Mutations of a minibinder against a Streptomyces DUF4232 domain-containing protein

Target sequence: MTSHLSFSSSGGMAEGEILIHLENTGPSACSMRGFPGLDLKGEDGTVSAVRSDRKAPTVILAPGQDTRFSLRFPPNLGGGSGTTFTSAVVTPPDETHSHTMPLSVSVPADTGSARRITVDPVGSGK

Starting minibinder: SLHARIKSHKDMIGYIQGLIKEFDLDDEVKELFNFMIRLLEKGLTADEIRTKVKNNPASKEQVENMLAFMEYLFSAVPAHQ

The predicted pose of the binder on its target:
């Protein structure tokens, strides 16, 4: 399934939200349900996003259709240097193969690996 | 292509029935698909189907994902009908 998905990103409704889009580029419909895995990577290390408490719908993607999920994090608005990540490793629900994509994320320096970096399930939100 | 095969409500029904057979779907999702099949069998328009599906007791998130998938099926019907 991962090899038949195209990944992209866009800004969310507010600071601290990035939308990750998954498009079915294969010839057949696919089905997915649950949380993606997402690891943020930067010069100083890797942080794994934790799952939110939102309920996961089942998503059916016809060829050419896309779905999305939110990555949420504390935005670095306070003027400090923060911690910067430059890529993400994304794993669709129930998949073992991942996709690495460029993704620029900056968080306050005291964010660490705390539960403040989260992903929603695929197909959740708007 | 799949779009070339979907020309009518009958084709949409067959396609949905195939998805139910192919995927291991939860009962809520199967019930929603079967609800859509009954509406298609009655010959309802896309707008009528959207309205009735929006009022289905399934969760809001599930309904919205189902409606998004339905737009693929409705867009497959040739406009020249």
């Amino acid at each position: 399934m991962t090899s038949h998905l195209s990944f992209s990103s866009s800004g969310g409704m507010a600071e601290g939200e990035i939308l990750i889009h998954l498009e079915n580029t294969g010839p057949s419909a696919c089905s997915m349900r649950g949380f993606p895995g997402l690891d943020l990577k930067g010069e100083d290390g890797t942080v794994s996003a934790v799952r939110s408490d939102r309920k996961a719908p089942t998503v059916i993607l016809a060829p050419g259709q896309d779905t999305r999920f939110s990555l949420r994090f504390p935005p670095n608005l306070g003027g400090g240097s923060g911690t910067t990540f430059t890529s993400a490793v994304v794993t669709p629900p129930d998949e073992t193969h991942s996709h690495t994509m460029p993704l620029s994320v900056s968080v306050p320096a005291d964010t660490g690996s705390a539960r403040r970096i989260t992903v929603d399930p695929v197909g959740s939100g708007k | 292509s799949l779009h070339a095969r979907i020309k009518s409500h009958k084709d949409m029904i067959g396609y949905i029935q195939g998805l139910i057979k192919e995927f291991d779907l939860d009962d809520e999702v199967k019930e929603l698909f079967n609800f859509m099949i009954r509406l298609l069998e009655k010959g309802l328009t896309a707008d009528e189907i959207r309205t009735k599906v929006k009022n289905n007791p399934a969760s809001k998130e599930q309904v919205e994902n189902m409606l998004a998938f339905m737009e693929y099926l409705f867009s497959a019907v040739p406009a020249h009908q």

The site centred on the target's stretch from Arg54 to Thr67, part loop and part strand, flanked by Ala29 to Arg33 and the loop from Gly123 to Lys126. The binder met it with helices 2 and 4 and the loop bearing Phe23 and Asp26. All structures and outcomes here were computed, and none was measured. Each mutant was made from, and compared with, the best design so far, called the reference.

1. V29F and Q62L changed binder Val29, which packed against target Thr58, and binder Gln62, which touched target Pro57 and Thr58 and hydrogen-bonded to the latter's backbone. The mutant scored below the reference. Phe29 reached target Ile60 as well as Thr58, but Leu62 held no steady contact. Leucine cannot replace an amide's hydrogen bond, which may explain the loss.

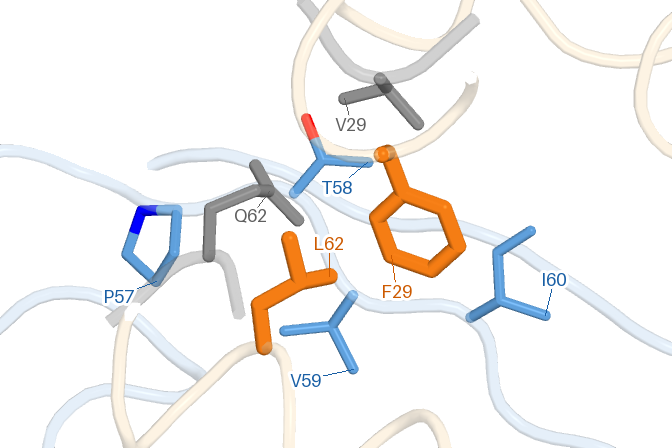
V29F and Q62L beside target Pro57 to Ile60, with old side chains in gray, new ones in orange and target residues in blue. The close-ups each come from a single predicted structure, whose polar contacts are dashed; the discussion ignores those that don't recur across predictions.

2. M36F altered a helix 2 residue without steady target contact, and N65D an asparagine hydrogen-bonded to the backbone of target Gly123. A large predicted loss followed, and the binder could not be placed with confidence. Aspartate lacks the amide's hydrogen-bond donor and might be repelled by a backbone carbonyl.

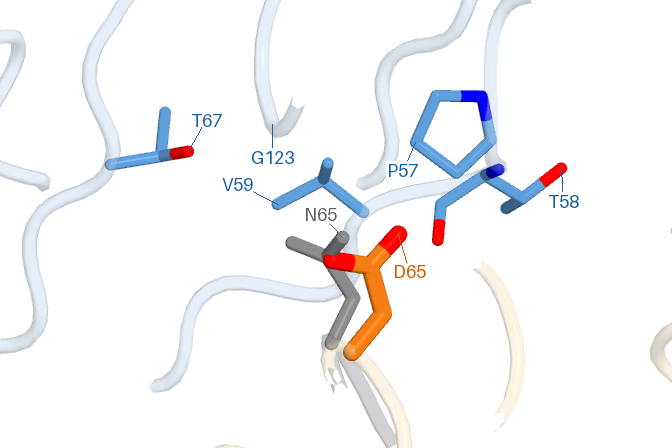
N65D laid onto the earlier pose, near target Pro57 to Val59, Thr67 and Gly123.

3. F33W enlarged a ring resting on target Ile60, while E61I replaced a glutamate that formed a salt bridge with target Arg54 and touched Pro57 and Ser124. This mutant was predicted to bind worse. Trp33 stayed on Ile60, but Ile61 lay along target Gly123 to Gly125, and binder Val29 and Gln62 lost their packing on Thr58. The missing charge pair was one plausible cause.

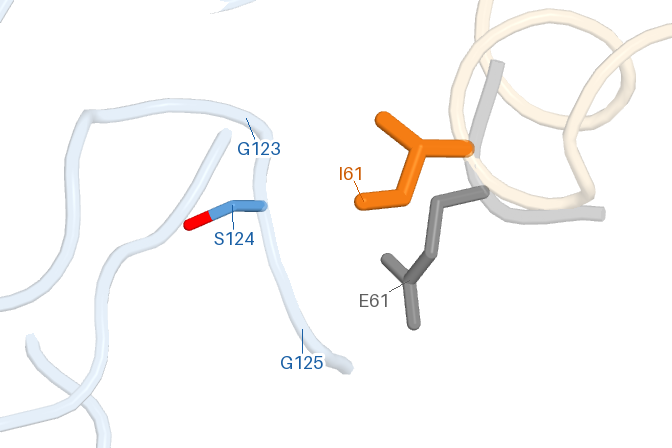
E61I beside target Gly123 to Gly125, with the old binder laid onto the new pose.

4. F23I removed the ring lying against target Cys30, Ser31 and Ile60, and E61Y replaced the partner of target Arg54. The result was far inferior by the score, with no reliable pose. Either the smaller packing surface or the absent negative charge could have been responsible.

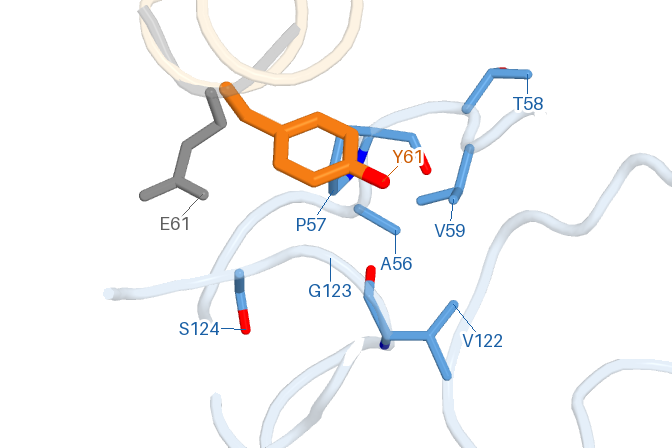
E61Y laid onto the earlier pose, near target Ala56 to Val59 and Val122 to Ser124.

5. F69L and Y72W changed two helix 4 aromatics: Phe69 covered target Ile60 and Ala62, and Tyr72 covered target Ala62, Pro63 and Gln65. Together they were expected to reduce affinity greatly, and the placement became uncertain. Shrinking one side chain while enlarging its neighbour may have spoiled the fit over this largely nonpolar patch.

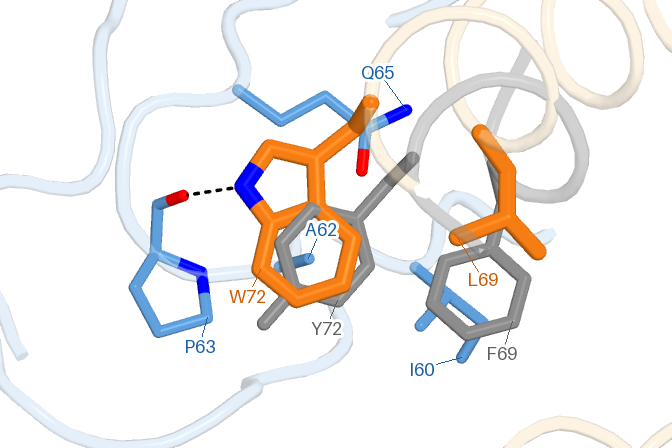
F69L and Y72W with target Ile60, Ala62, Pro63 and Gln65.

6. D26E lengthened the loop residue paired with target Arg33, and H80N changed a residue near the binder's end with no steady contact. The mutant scored above the reference and replaced it. Glu26 kept the salt bridge, packed against Arg33 and added a hydrogen bond to target Thr58, while Asn80 stayed out of contact. The extra methylene probably gave the carboxylate useful reach, although D26E was not tested alone.

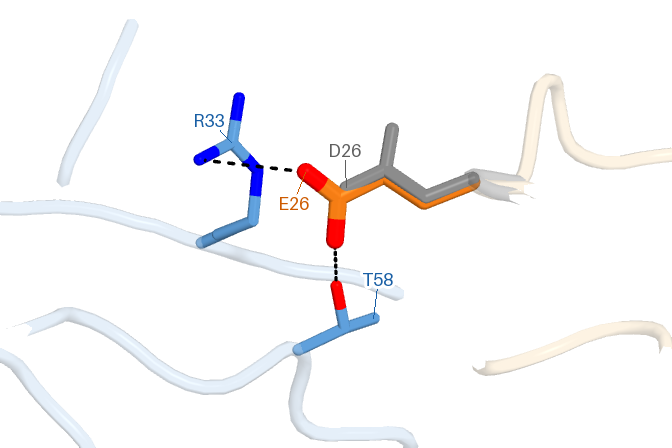
D26E with target Arg33 and Thr58.

7. L44G changed a loop residue off the interface, and A68K an alanine whose backbone hydrogen-bonded to target Gln65. The pair gave a predicted gain and was carried forward. Lys68 retained that bond and added both a salt bridge and a hydrogen bond to the backbone of target Asp66. Since Gly44 made no steady contact, the long, positive side chain was the likelier contributor.

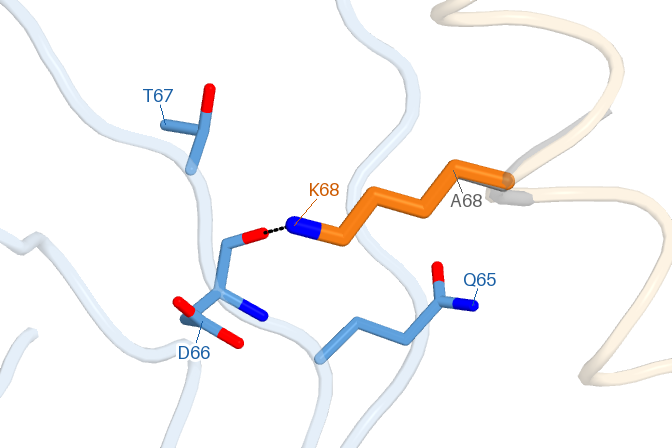
A68K with target Gln65, Asp66 and Thr67.

8. L25K placed a charge where leucine grazed target Ser31, Thr58 and Ile60, and Y72F removed the hydroxyl from the ring on target Ala62 and Pro63. The mutant was predicted to bind much worse and had no dependable pose. Lysine may have been unwelcome beside nonpolar Ile60, though a role for the hydroxyl could not be excluded.

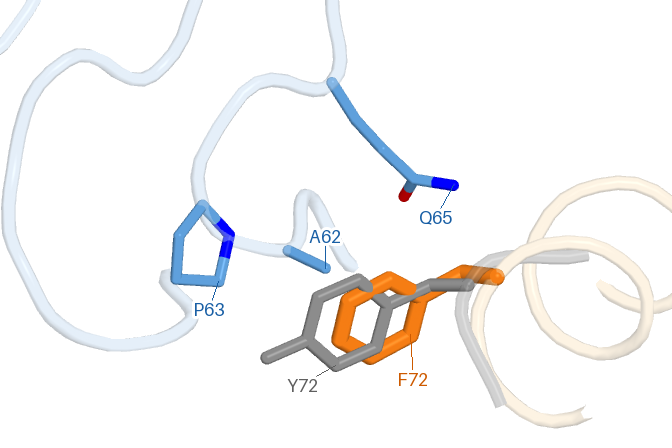
Y72F laid onto the earlier pose, near target Ala62, Pro63 and Gln65.

9. M12L in helix 1 and V77I in a loop exchanged residues that lacked steady target contacts. The mutant scored about level with the reference, which was retained. Neither new side chain engaged the target, and an added contact between binder Phe69 and target Leu61 made no evident difference.

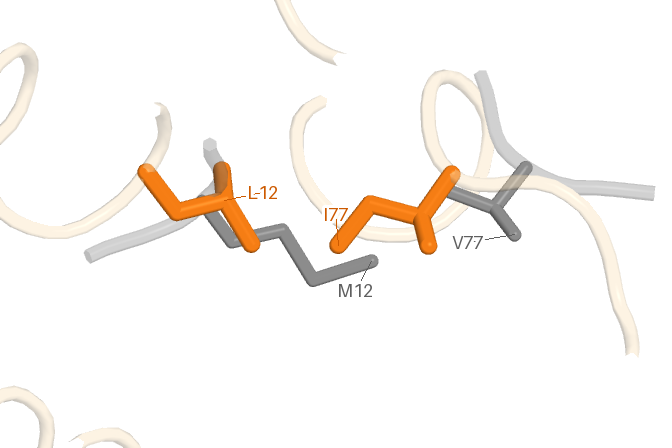
M12L and V77I, with no target residue near enough to be drawn.

10. M66N and M70F replaced two helix 4 methionines, neither in steady contact with the target. Predicted binding was essentially unchanged, and the reference stayed. Asn66 hydrogen-bonded to the backbone of target Thr58 and Ile60, while Phe70 remained out of contact. Binder Glu61, however, lost its contacts with target Pro57, Ser124 and Gly125, perhaps cancelling any benefit.

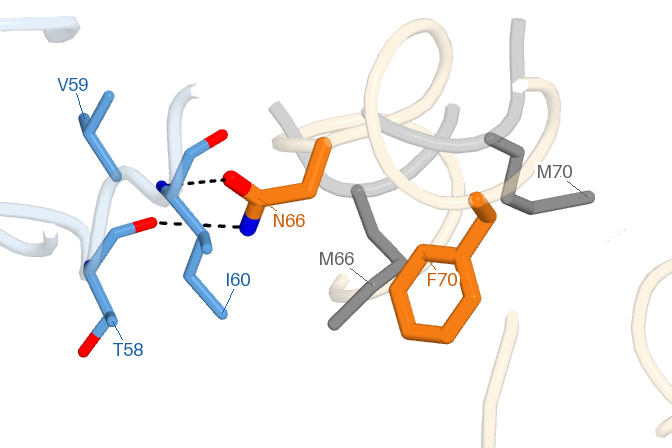
M66N and M70F with target Thr58, Val59 and Ile60.

11. Q62R replaced the amide bonded to the backbone of target Thr58, and F69L the ring on target Ile60 and Ala62. This mutant scored far below the reference. The pose shifted, leaving Arg62 only brushing target Pro57 and Leu69 only brushing target Ala62 and Gln65. A new salt bridge from binder Glu64 to target Arg68 apparently could not compensate for two weakened anchors.

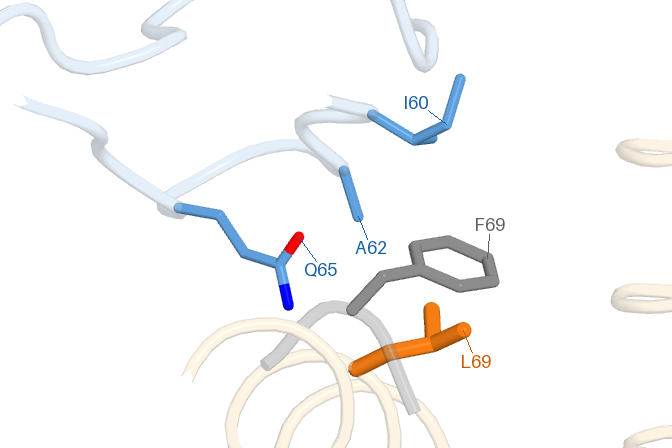
F69L with target Ile60, Ala62 and Gln65.

12. E61F replaced the glutamate that paired with target Arg54 and bonded to the backbone of Gly125, and Y72M the ring on target Ala62 and Pro63. The predicted loss was large. Phe61 kept only its packing on target Pro57 and Ser124, Met72 touched target Ala62 and Gln65 but not Pro63, and binder Phe69 left Ala62. Nonpolar contact seemed a poor substitute for the charge pair, though the lost ring may also have mattered.

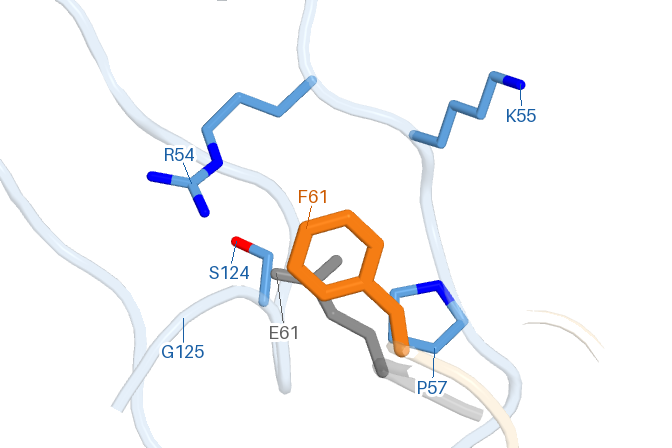
E61F with target Arg54, Lys55, Pro57, Ser124 and Gly125.

13. V29I added a carbon to the valine on target Thr58, and F35L changed a helix 2 residue with no steady contact. The mutant was inferior by the score. Ile29 still touched Thr58, but binder Glu61 lost its bond to target Gly125 and binder Tyr72 left target Pro63. The mutated residues' own contacts did not explain this.

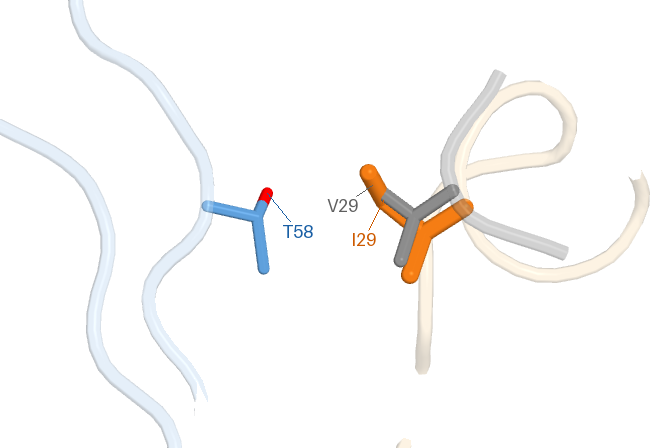
V29I with target Thr58.

14. F23W enlarged the ring against target Cys30 and Ser31, and L25V shortened the leucine lightly touching target Ser31, Thr58 and Ile60. Much weaker binding was predicted, and no convincing pose emerged. The loop may not have accommodated a bulkier ring together with a branched, shorter neighbour.

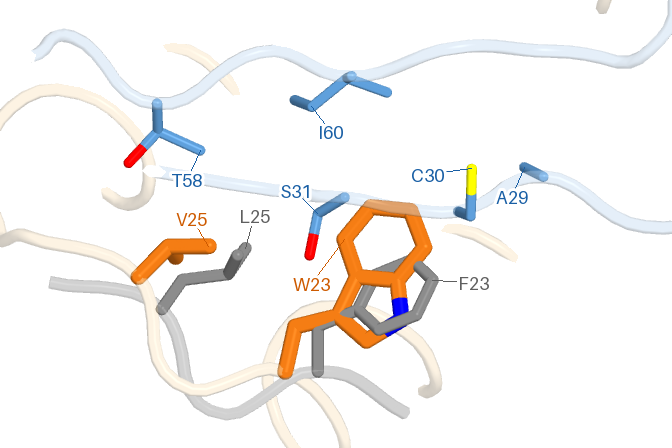
F23W and L25V with target Ala29 to Ser31, Thr58 and Ile60.

15. I20L in helix 1 and M36F in helix 2 changed residues without steady target contacts. The mutant was superior by the score and became the reference. Neither new residue engaged the target, but binder Phe23 regained contact with target Ile60, possibly through altered packing within the binder. That Phe36 was tolerated here pointed to N65D as the likelier problem in mutant 2.

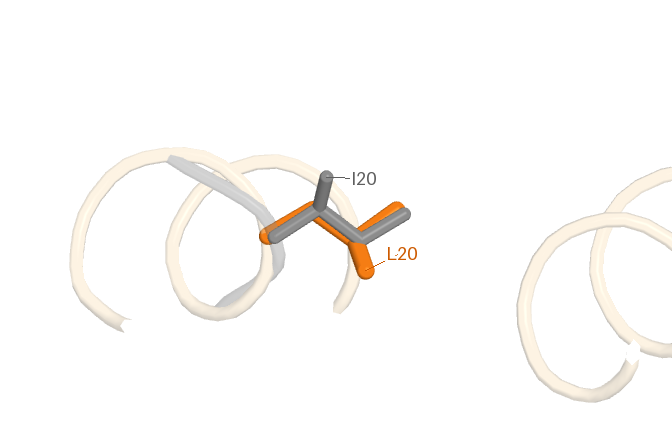
I20L, with no target residue near enough to be drawn.

16. E26Q neutralised the partner of target Arg33, and F69Q put an amide in place of the ring on target Ile60 and Ala62. The mutant scored far lower and could not be positioned reliably. It presumably gave up both a salt bridge and hydrophobic cover, whose separate costs remained unknown.

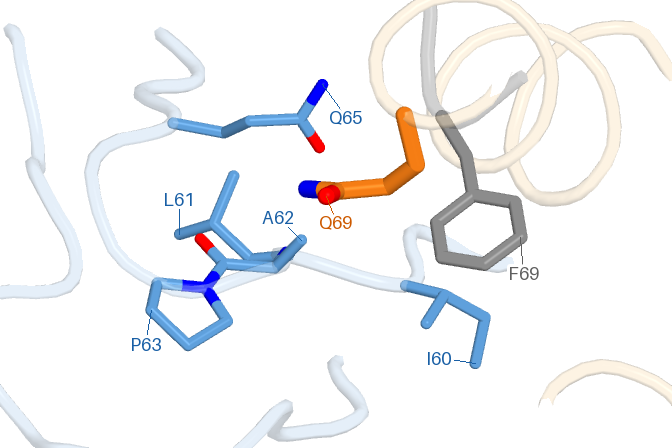
F69Q laid onto the earlier pose, near target Ile60 to Pro63 and Gln65.

17. L19M changed a helix 1 leucine that grazed target Ala29 and Ile60, and F69M again replaced the ring on target Ile60 and Ala62. These mutations were expected to reduce affinity sharply. Met19 packed against Ile60, but Met69 kept only Ala62, and binder Val29 and Gln62 lost contacts with target Thr58. Like leucine and glutamine, methionine probably could not reproduce the ring's broad face.

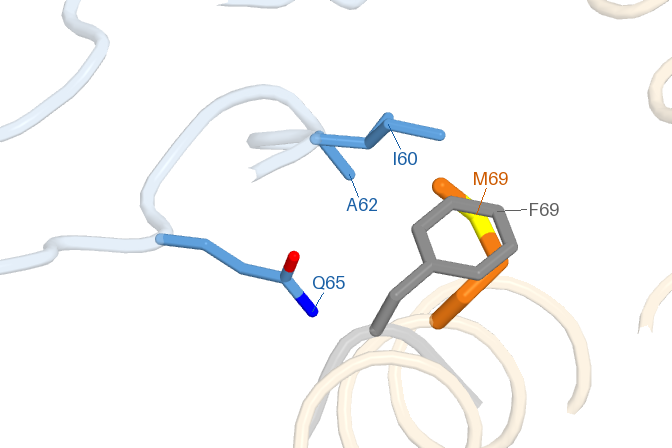
F69M with target Ile60, Ala62 and Gln65.

18. Q62F replaced the amide bonded to target Thr58, and K68A removed the lysine paired with target Asp66. A large predicted loss resulted. The pose moved, Phe62 scarcely touched Thr58, Ala68 merely packed against target Gln65, and binder Glu61 lost its salt bridge to target Arg54. The polar contacts that were removed may have held helix 4 in register.

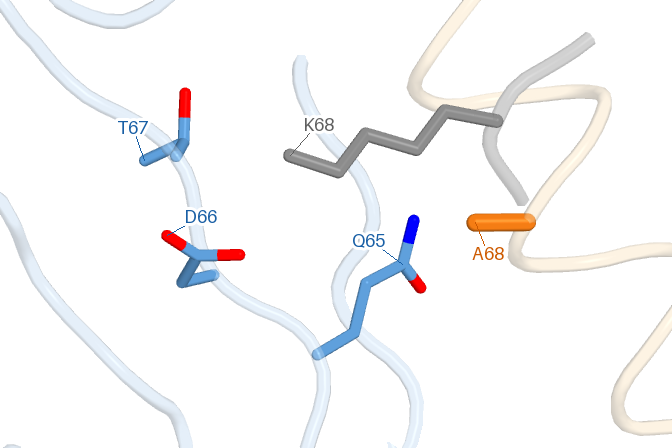
K68A with target Gln65, Asp66 and Thr67.

The best design was mutant 15, which carried I20L, D26E, M36F, L44G, A68K and H80N. It scored far above the starting design, with a confidently predicted interface.

Final sequence: SLHARIKSHKDMIGYIQGLLKEFDLEDEVKELFNFFIRLLEKGGTADEIRTKVKNNPASKEQVENMLKFMEYLFSAVPANQ

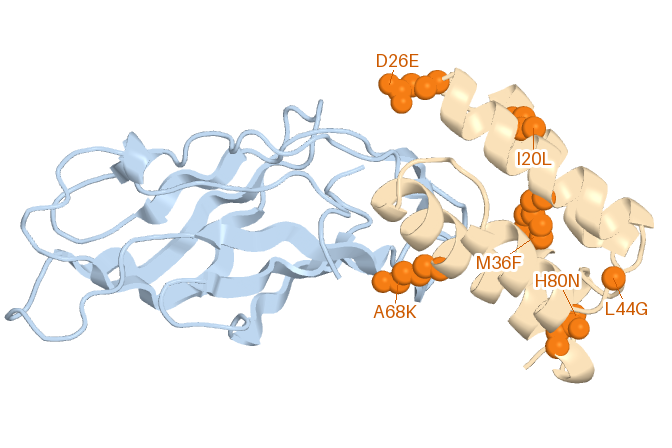
The final complex, with the target in pale blue, the binder in pale orange and side chains that differ from the start as orange spheres.

The predictions favoured a nonpolar centre bordered by matched charges. Binder Phe23, Phe33 and Phe69 surrounded target Ile60, Tyr72 covered target Ala62 and Pro63, and a compact Val29 met target Thr58. Around them, the preferred side chains were glutamate at binder positions 26 and 61, facing target Arg33 and Arg54, and lysine at 68, facing target Asp66. The amides of binder Gln62 and Asn65 suited the backbone of target Thr58 and Gly123.

The predictions argued against replacing these aromatics, even with other hydrophobic residues, against removing the charge pairs or amides, and against disturbing binder Leu25. Because every mutant carried two mutations, these preferences remained inferences, best supported at binder positions 61, 62 and 69, where several different replacements all accompanied predicted losses.